User: The binder covers a helical face of its target, a Tetracyclin repressor-like C-terminal domain-containing protein from Streptosporangiales. That face has a greasy middle and a rim where acidic and basic side chains sit close together.
The target sequence is: MPAIAALRAFFTATMSQLTGNKAMVDLLAAGPPTNADLERCLSHLVRIGQEAVDRSRADRTLAPEVTAHDIAYQLLGLIRIAQLVPDGDPDAVGHQVDLALRGLAAR
The starting binder, a 91-residue minibinder, is: SALQRVLDRLEGRSPREAFYVFFAGLINPFYYYMQEDEEEEEEAEEIEEEVAEELAELAEEADEDEFAEEADKVLDRVTEELRRRLRRRRR

Predicted complex (target, then binder):
């Protein structure tokens, strides 16, 4: 799978599980994740981003200036957006995922 | 998935704990997308079950701050294992 396709599947699955899971939606309505929790996850997201960047060296589907941190920050930003969107509207969140991926993709 | 079953068992637990379980359930699918191999899919499912059991036991024993710290260590271990496998298979 090309690097951009793996990231699309990953971002889509992440945001769909975050917004579409009834148990998760109910728990987040009681208290959304804090910035501290997202920061703890940052290093894991950077490692994920690095694997995508490494693959893109061969398939060139990511823009050449994209770093592992860029990928991690885009996902963290999407998670924060999902916290702000009323009821975690999956159409609104899905549109933001698409915009982020277009920013990461090669021209 | 096994981590979805753990999420279902977290009824009455904090949103922070649910978030870490949710995040743990994403790491295996990403590395599976990178591989697209049926043998890797079976191994990923086994790892997911092990992670789910560890997190479920931890949630019963630890407070929220302790859970967050220990869950982070579990995620580090799993991430490194999956990255090591991905590098072997790229040949």
């Amino acid at each position: 799978m090309p690097a951009i396709a793996a990231l699309r599947a990953f971002f889509t699955a992440t945001m769909s599980q975050l917004t579409g899971n009834k148990a998760m939606v109910d728990l987040l309505a009681a208290g959304p994740p804090t910035n501290a929790d997202l920061e703890r996850c940052l290093s894991h997201l950077v490692r994920i981003g690095q694997e995508a960047v490494d693959r893109s060296r061969a398939d060139r589907t990511l823009a050449p200036e994209v770093t592992a941190h860029d990928i991690a920050y885009q996902l963290l930003g999407l998670i924060r957006i999902a916290q702000l969107v009323p009821d975690g509207d999956p159409d609104a969140v899905g549109h933001q995922v698409d915009l982020a991926l277009r920013g990461l993709a090669a021209r | 998935s096994a981590l979805q079953r753990v999420l279902d068992r977290l009824e009455g637990r904090s949103p922070r704990e649910a978030f870490y379980v949710f995040f743990a359930g994403l790491i295996n699918p990403f590395y599976y997308y990178m591989q697209e191999d049926e043998e890797e899919e079976e191994e990923a499912e086994e790892i997911e079950e092990e992670v789910a059991e560890e997190l479920a036991e931890l949630a019963e024993e630890a407070d929220e701050d302790e859970f967050a710290e220990e869950a982070d260590k579990v995620l580090d271990r799993v991430t490194e294992e999956l990255r090591r496998r991905l590098r072997r298979r790229r040949r």
What does the binder put against that surface?

Model: Mostly its helix 2. Binder F22, F23, L26, F30 and Y33 face nonpolar target residues such as F10, L18 and M24. Binder R16 and Y20 reach target D37, while helix 4 lines up D76, E80 and R83 near target R47 and E51. The structures and the binding changes here are a computer model's predictions; none of them is a laboratory observation. Each variant is compared with the incumbent, the best design so far, and replaces it only if it is predicted to bind better.

User: Start on helix 4. Does E80K reduce how well the binder holds onto the target?

Model: No, the predicted hold is essentially unaffected, and the incumbent stays. E80 forms a salt bridge with target R47, and K80 has no steady contact there. K and R are both positive, so that pairing cannot survive. Perhaps the loss costs little because binder D76 also pairs with R47.

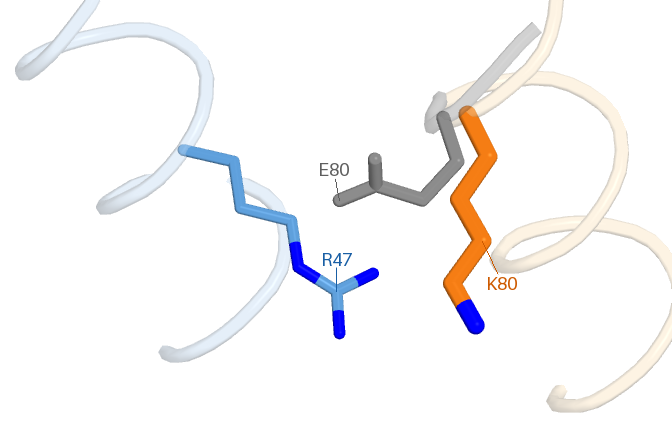
E80K in close-up, with the old side chain in gray, the new one in orange and target R47 in blue. Throughout, dashed lines are the polar contacts of just the one model drawn; only those that persist from model to model count as bonds in the text.

User: How does F23H, in the middle of helix 2, alter the way the binder recognises the target?

Model: Predicted recognition is about unchanged, so F23 stays. F23 packs against target C41, H44 and L45; H23 keeps C41 and L45 but loses H44. H is smaller and more polar than F, yet the contacts it keeps may be enough to hold the balance.

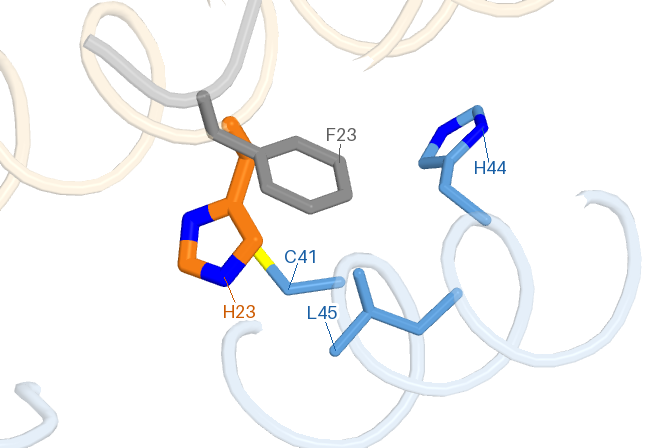
F23H in close-up, with target C41, H44 and L45.

User: How would binding shift if the binder took on F22W, one residue earlier?

Model: It would probably not shift, and the incumbent remains. F22 packs on target Q17, L18 and M24. W22 trades Q17 for T14 and keeps the other two. Both side chains are aromatic and largely nonpolar, which may be why this greasy patch accepts either.

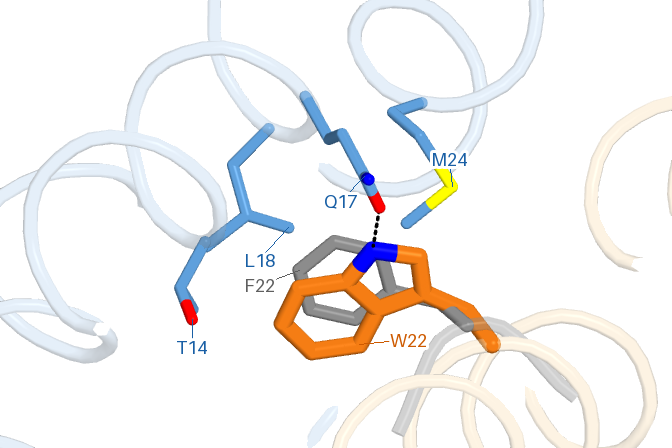
F22W in close-up, with target T14, Q17, L18 and M24.

User: Back to position 23. Does F23I reduce how well the binder holds on?

Model: No, the hold is predicted to become firmer, and F23I joins the incumbent. I23 keeps C41 and H44 and gives up L45. A side chain smaller than F and less polar than H may suit this spot better. Elsewhere, binder Q4 and E11 gain hydrogen bonds to target Q17 and N21, while P15 and A18 lose their packing on L27.

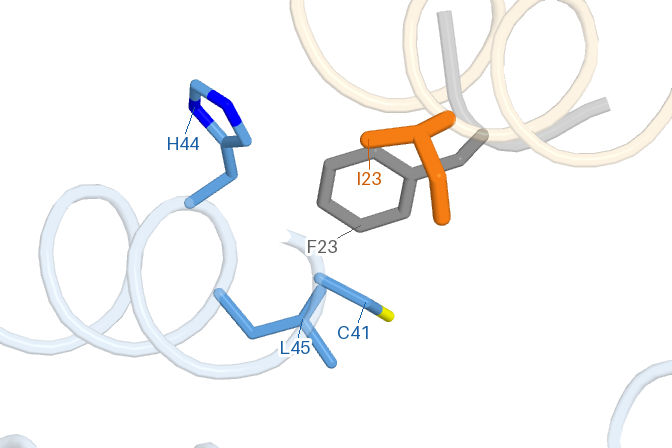
F23I in close-up, with target C41, H44 and L45.

User: How does P29T, further along helix 2, alter recognition of the target?

Model: It is predicted to improve it by a large margin, and T29 is carried forward. P29 has no steady target contact, whereas T29 packs on target F10. Proline also fits poorly inside a helix, so removing it may help beyond that one contact. The gain comes even though the new hydrogen bonds from Q4 and E11 disappear again.

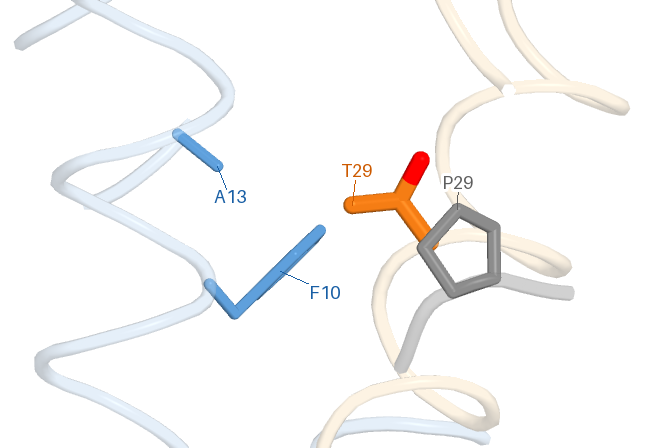
P29T in close-up, with target F10 and A13.

User: How would binding shift with T79V on helix 4?

Model: It would likely weaken greatly, so T79 stays. T79 and V79 both pack on target R47, so the local contact does not explain the drop. The two are similar in size, but V lacks the polar hydroxyl, which may matter. Away from the swap, binder Y20 loses a hydrogen bond to target R40.

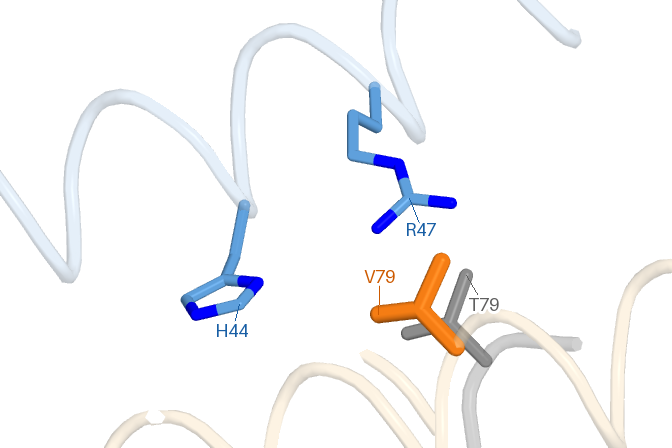
T79V in close-up, with target H44 and R47.

User: Does F22L + F30L + Y33W, all on helix 2, reduce the hold?

Model: Yes, the predicted hold is much reduced, and none of the three is kept. L22 keeps target M24 and L28 but loses L18 and I79. L30 keeps F10 and I48 but loses E51 and A52. W33 holds the same A9, F10 and A13 as Y33. Leucine is smaller than phenylalanine and not aromatic, so lost coverage is a plausible cause, though the variant cannot say which swap does the harm.

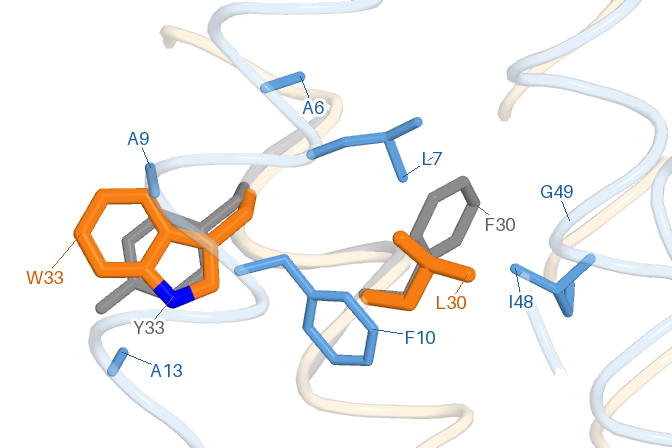
Y33W and F30L in close-up, with target A6, L7, A9, F10, A13, I48 and G49.

User: How does G25I + E80D + R83F alter recognition?

Model: Predicted recognition improves, and all three swaps enter the incumbent. G25 touches nothing steadily, while I25 packs on target M24. D80 keeps E80's salt bridge with R47. R83 gives up its salt bridge with E51, and F83 packs on R47, I48 and E51 instead. Added nonpolar surface at 25 and 83 may help, but the swaps are not separated.

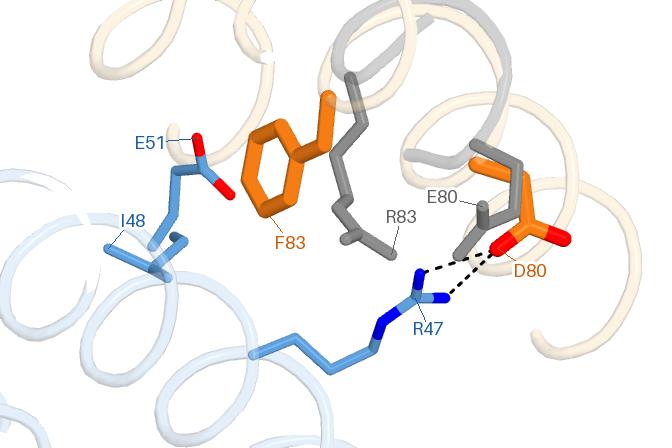
R83F and E80D in close-up, with target R47, I48 and E51.

User: How would binding shift with R16I + Y20H on helix 2 and D72W on helix 4?

Model: It would probably weaken greatly, so the incumbent stands. R16 has a salt bridge with target D37; I16 keeps only packing on P33. Y20 hydrogen-bonds to D37 and R40, but H20 has no steady contact. W72 packs widely, on D37, R40, C41 and H44, yet loses D72's hydrogen bond to H44. The likeliest reason is lost charge and polar pairing, with the blame shared among the three.

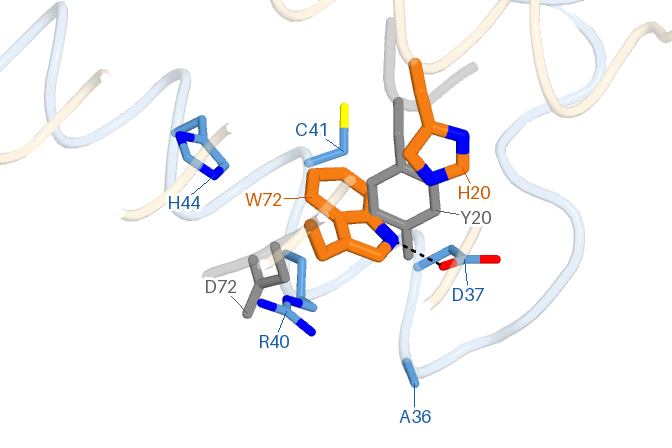
D72W and Y20H in close-up, with target A36, D37, R40, C41 and H44.

User: Does R90F, near the binder's end, reduce the hold?

Model: No, the predicted hold is about the same, and R90 stays. R90 sits near target R55, a like charge, while F90 packs on R55. Removing that repulsion seems to be worth little at this edge.

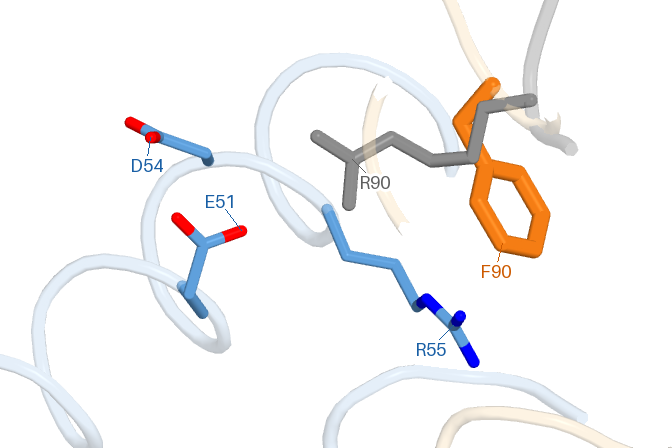
R90F in close-up, with target E51, D54 and R55.

User: How does L26V, in the greasy middle of helix 2, alter recognition?

Model: Predicted recognition worsens, so L26 stays. L26 packs on target T14, and V26 packs on F10 instead. V is smaller than L and may fill the space less well. Binder D76 also loses its backbone hydrogen bond to R47, while T29 gains one to Q17.

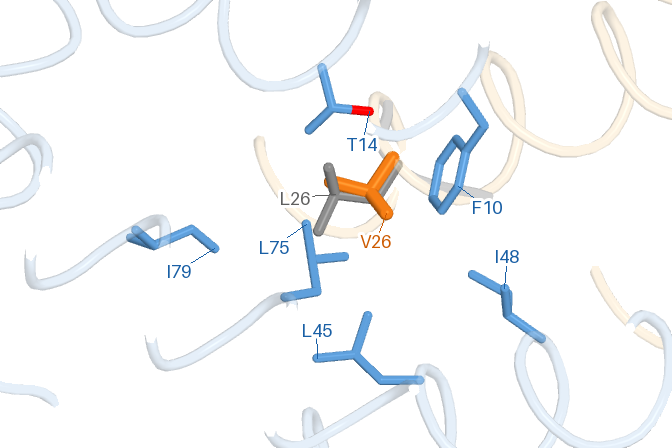
L26V in close-up, with target F10, T14, L45, I48, L75 and I79.

User: How would binding shift with L75T + D76E + D80W on helix 4?

Model: It would likely weaken, and the incumbent is unchanged. T75 still packs on target H44. E76 keeps the salt bridge with R47 but not the backbone hydrogen bond. W80 loses its own salt bridge and makes only slight contact with R47. Less charge pairing around R47 may contribute, but no single swap can be blamed.

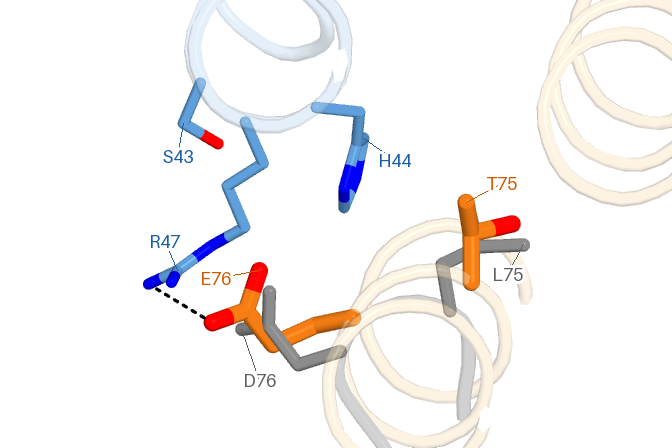
D76E and L75T in close-up, with target S43, H44 and R47.

User: Does A18L + I25W + Y33W, on helix 2, reduce the hold?

Model: Yes, it is predicted to fall sharply, and all three are dropped. L18 still packs on target L27, as A18 does. W25 leaves M24 for T14 and Q17, and W33 keeps A9, F10 and A13. These contacts do not account for so large a loss. Every swap adds bulk, so crowding is possible, but that is a guess.

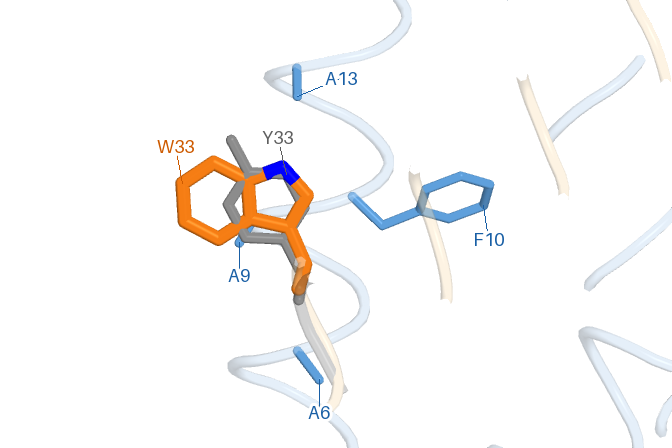
Y33W in close-up, with target A6, A9, F10 and A13.

User: How does E36I, in the loop after helix 2, alter recognition?

Model: Predicted recognition worsens greatly, so E36 stays. E36 packs on target M1, and I36 has no steady contact. Nearby, binder M34 loses A6 and E51. Losing E's charge may matter, but the contacts only partly explain the size of the drop.

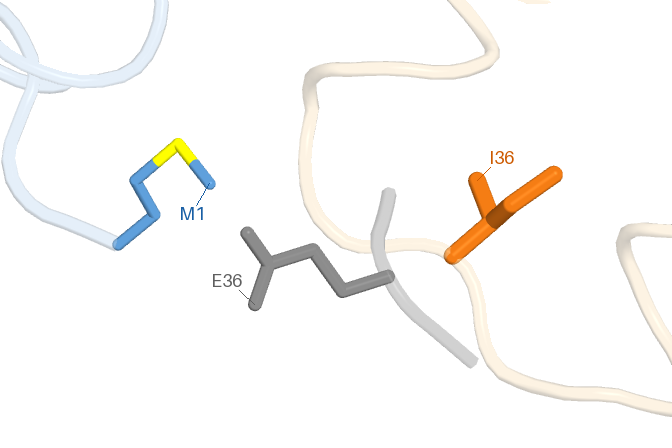
E36I in close-up, with target M1.

User: How would binding shift with L7F + E11A on helix 1 and Y33V on helix 2?

Model: It would probably strengthen, and all three swaps join the incumbent. L7 packs on target M24; the larger F7 adds A23 and L27, a likely help. A11 loses E11's packing on A23 but also removes a like charge near D26. V33 keeps A9 and F10 and gives up A13. The credit cannot be divided among them.

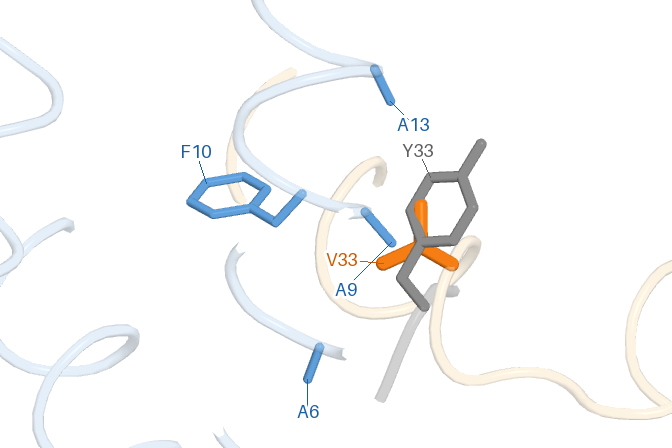
Y33V in close-up, with target A6, A9, F10 and A13.

User: Does D76Q on helix 4 reduce the hold?

Model: No, the hold is predicted to be about unaffected, so D76 stays. D76 has a salt bridge and a backbone hydrogen bond to target R47; the uncharged Q76 has only faint contact with R47 and H44. Binder D80 also pairs with R47, which may cushion the loss.

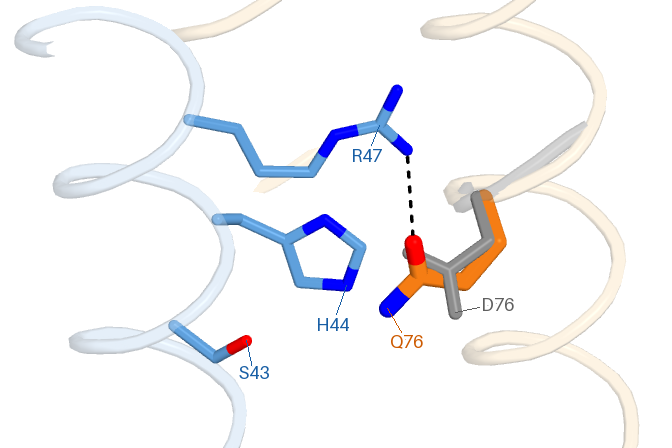
D76Q in close-up, with target S43, H44 and R47.

User: Which design ends up as the best?

Model: The last incumbent, which carries L7F, E11A, F23I, G25I, P29T, Y33V, E80D and R83F. It is predicted to bind far better than the start.
The final binder sequence is: SALQRVFDRLAGRSPREAFYVFIAILINTFYYVMQEDEEEEEEAEEIEEEVAEELAELAEEADEDEFAEEADKVLDRVTDELFRRLRRRRR

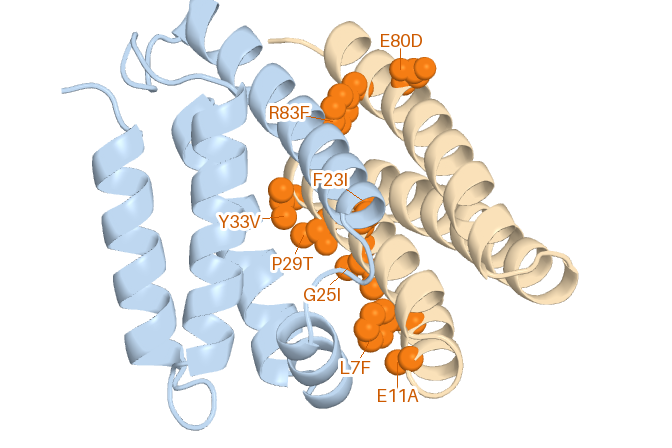
The whole final complex, with the target in pale blue, the binder in pale orange and the side chains that differ from the start as orange spheres.

User: So what does this target want from a binder?

Model: The predictions favor a nonpolar helix 2 against the greasy middle. Position 23 does best with I, ahead of F or H. Position 26 prefers L to V. Position 22 accepts F or W, and L appears only in a much weaker combination, as it does at 30, where F is the safer choice. T at 29 is clearly favored over P.

At the rim, the predictions favor keeping R16, Y20 and D72 near target D37 and R40, since replacing all three together is costly. Near R47, acids at 76 and 80 are reasonable but not individually essential: D76Q and the early E80K each change little. T79 and E36 are best left alone, even though the contacts do not fully explain why.

F7, I25, V33 and F83 all arrive in favorable combinations, so their separate worth is unproven. What to avoid is trading the D37 and R40 pairings for bulk, shrinking the nonpolar side chains at 22, 26 and 30, or adding several large side chains along helix 2 at once.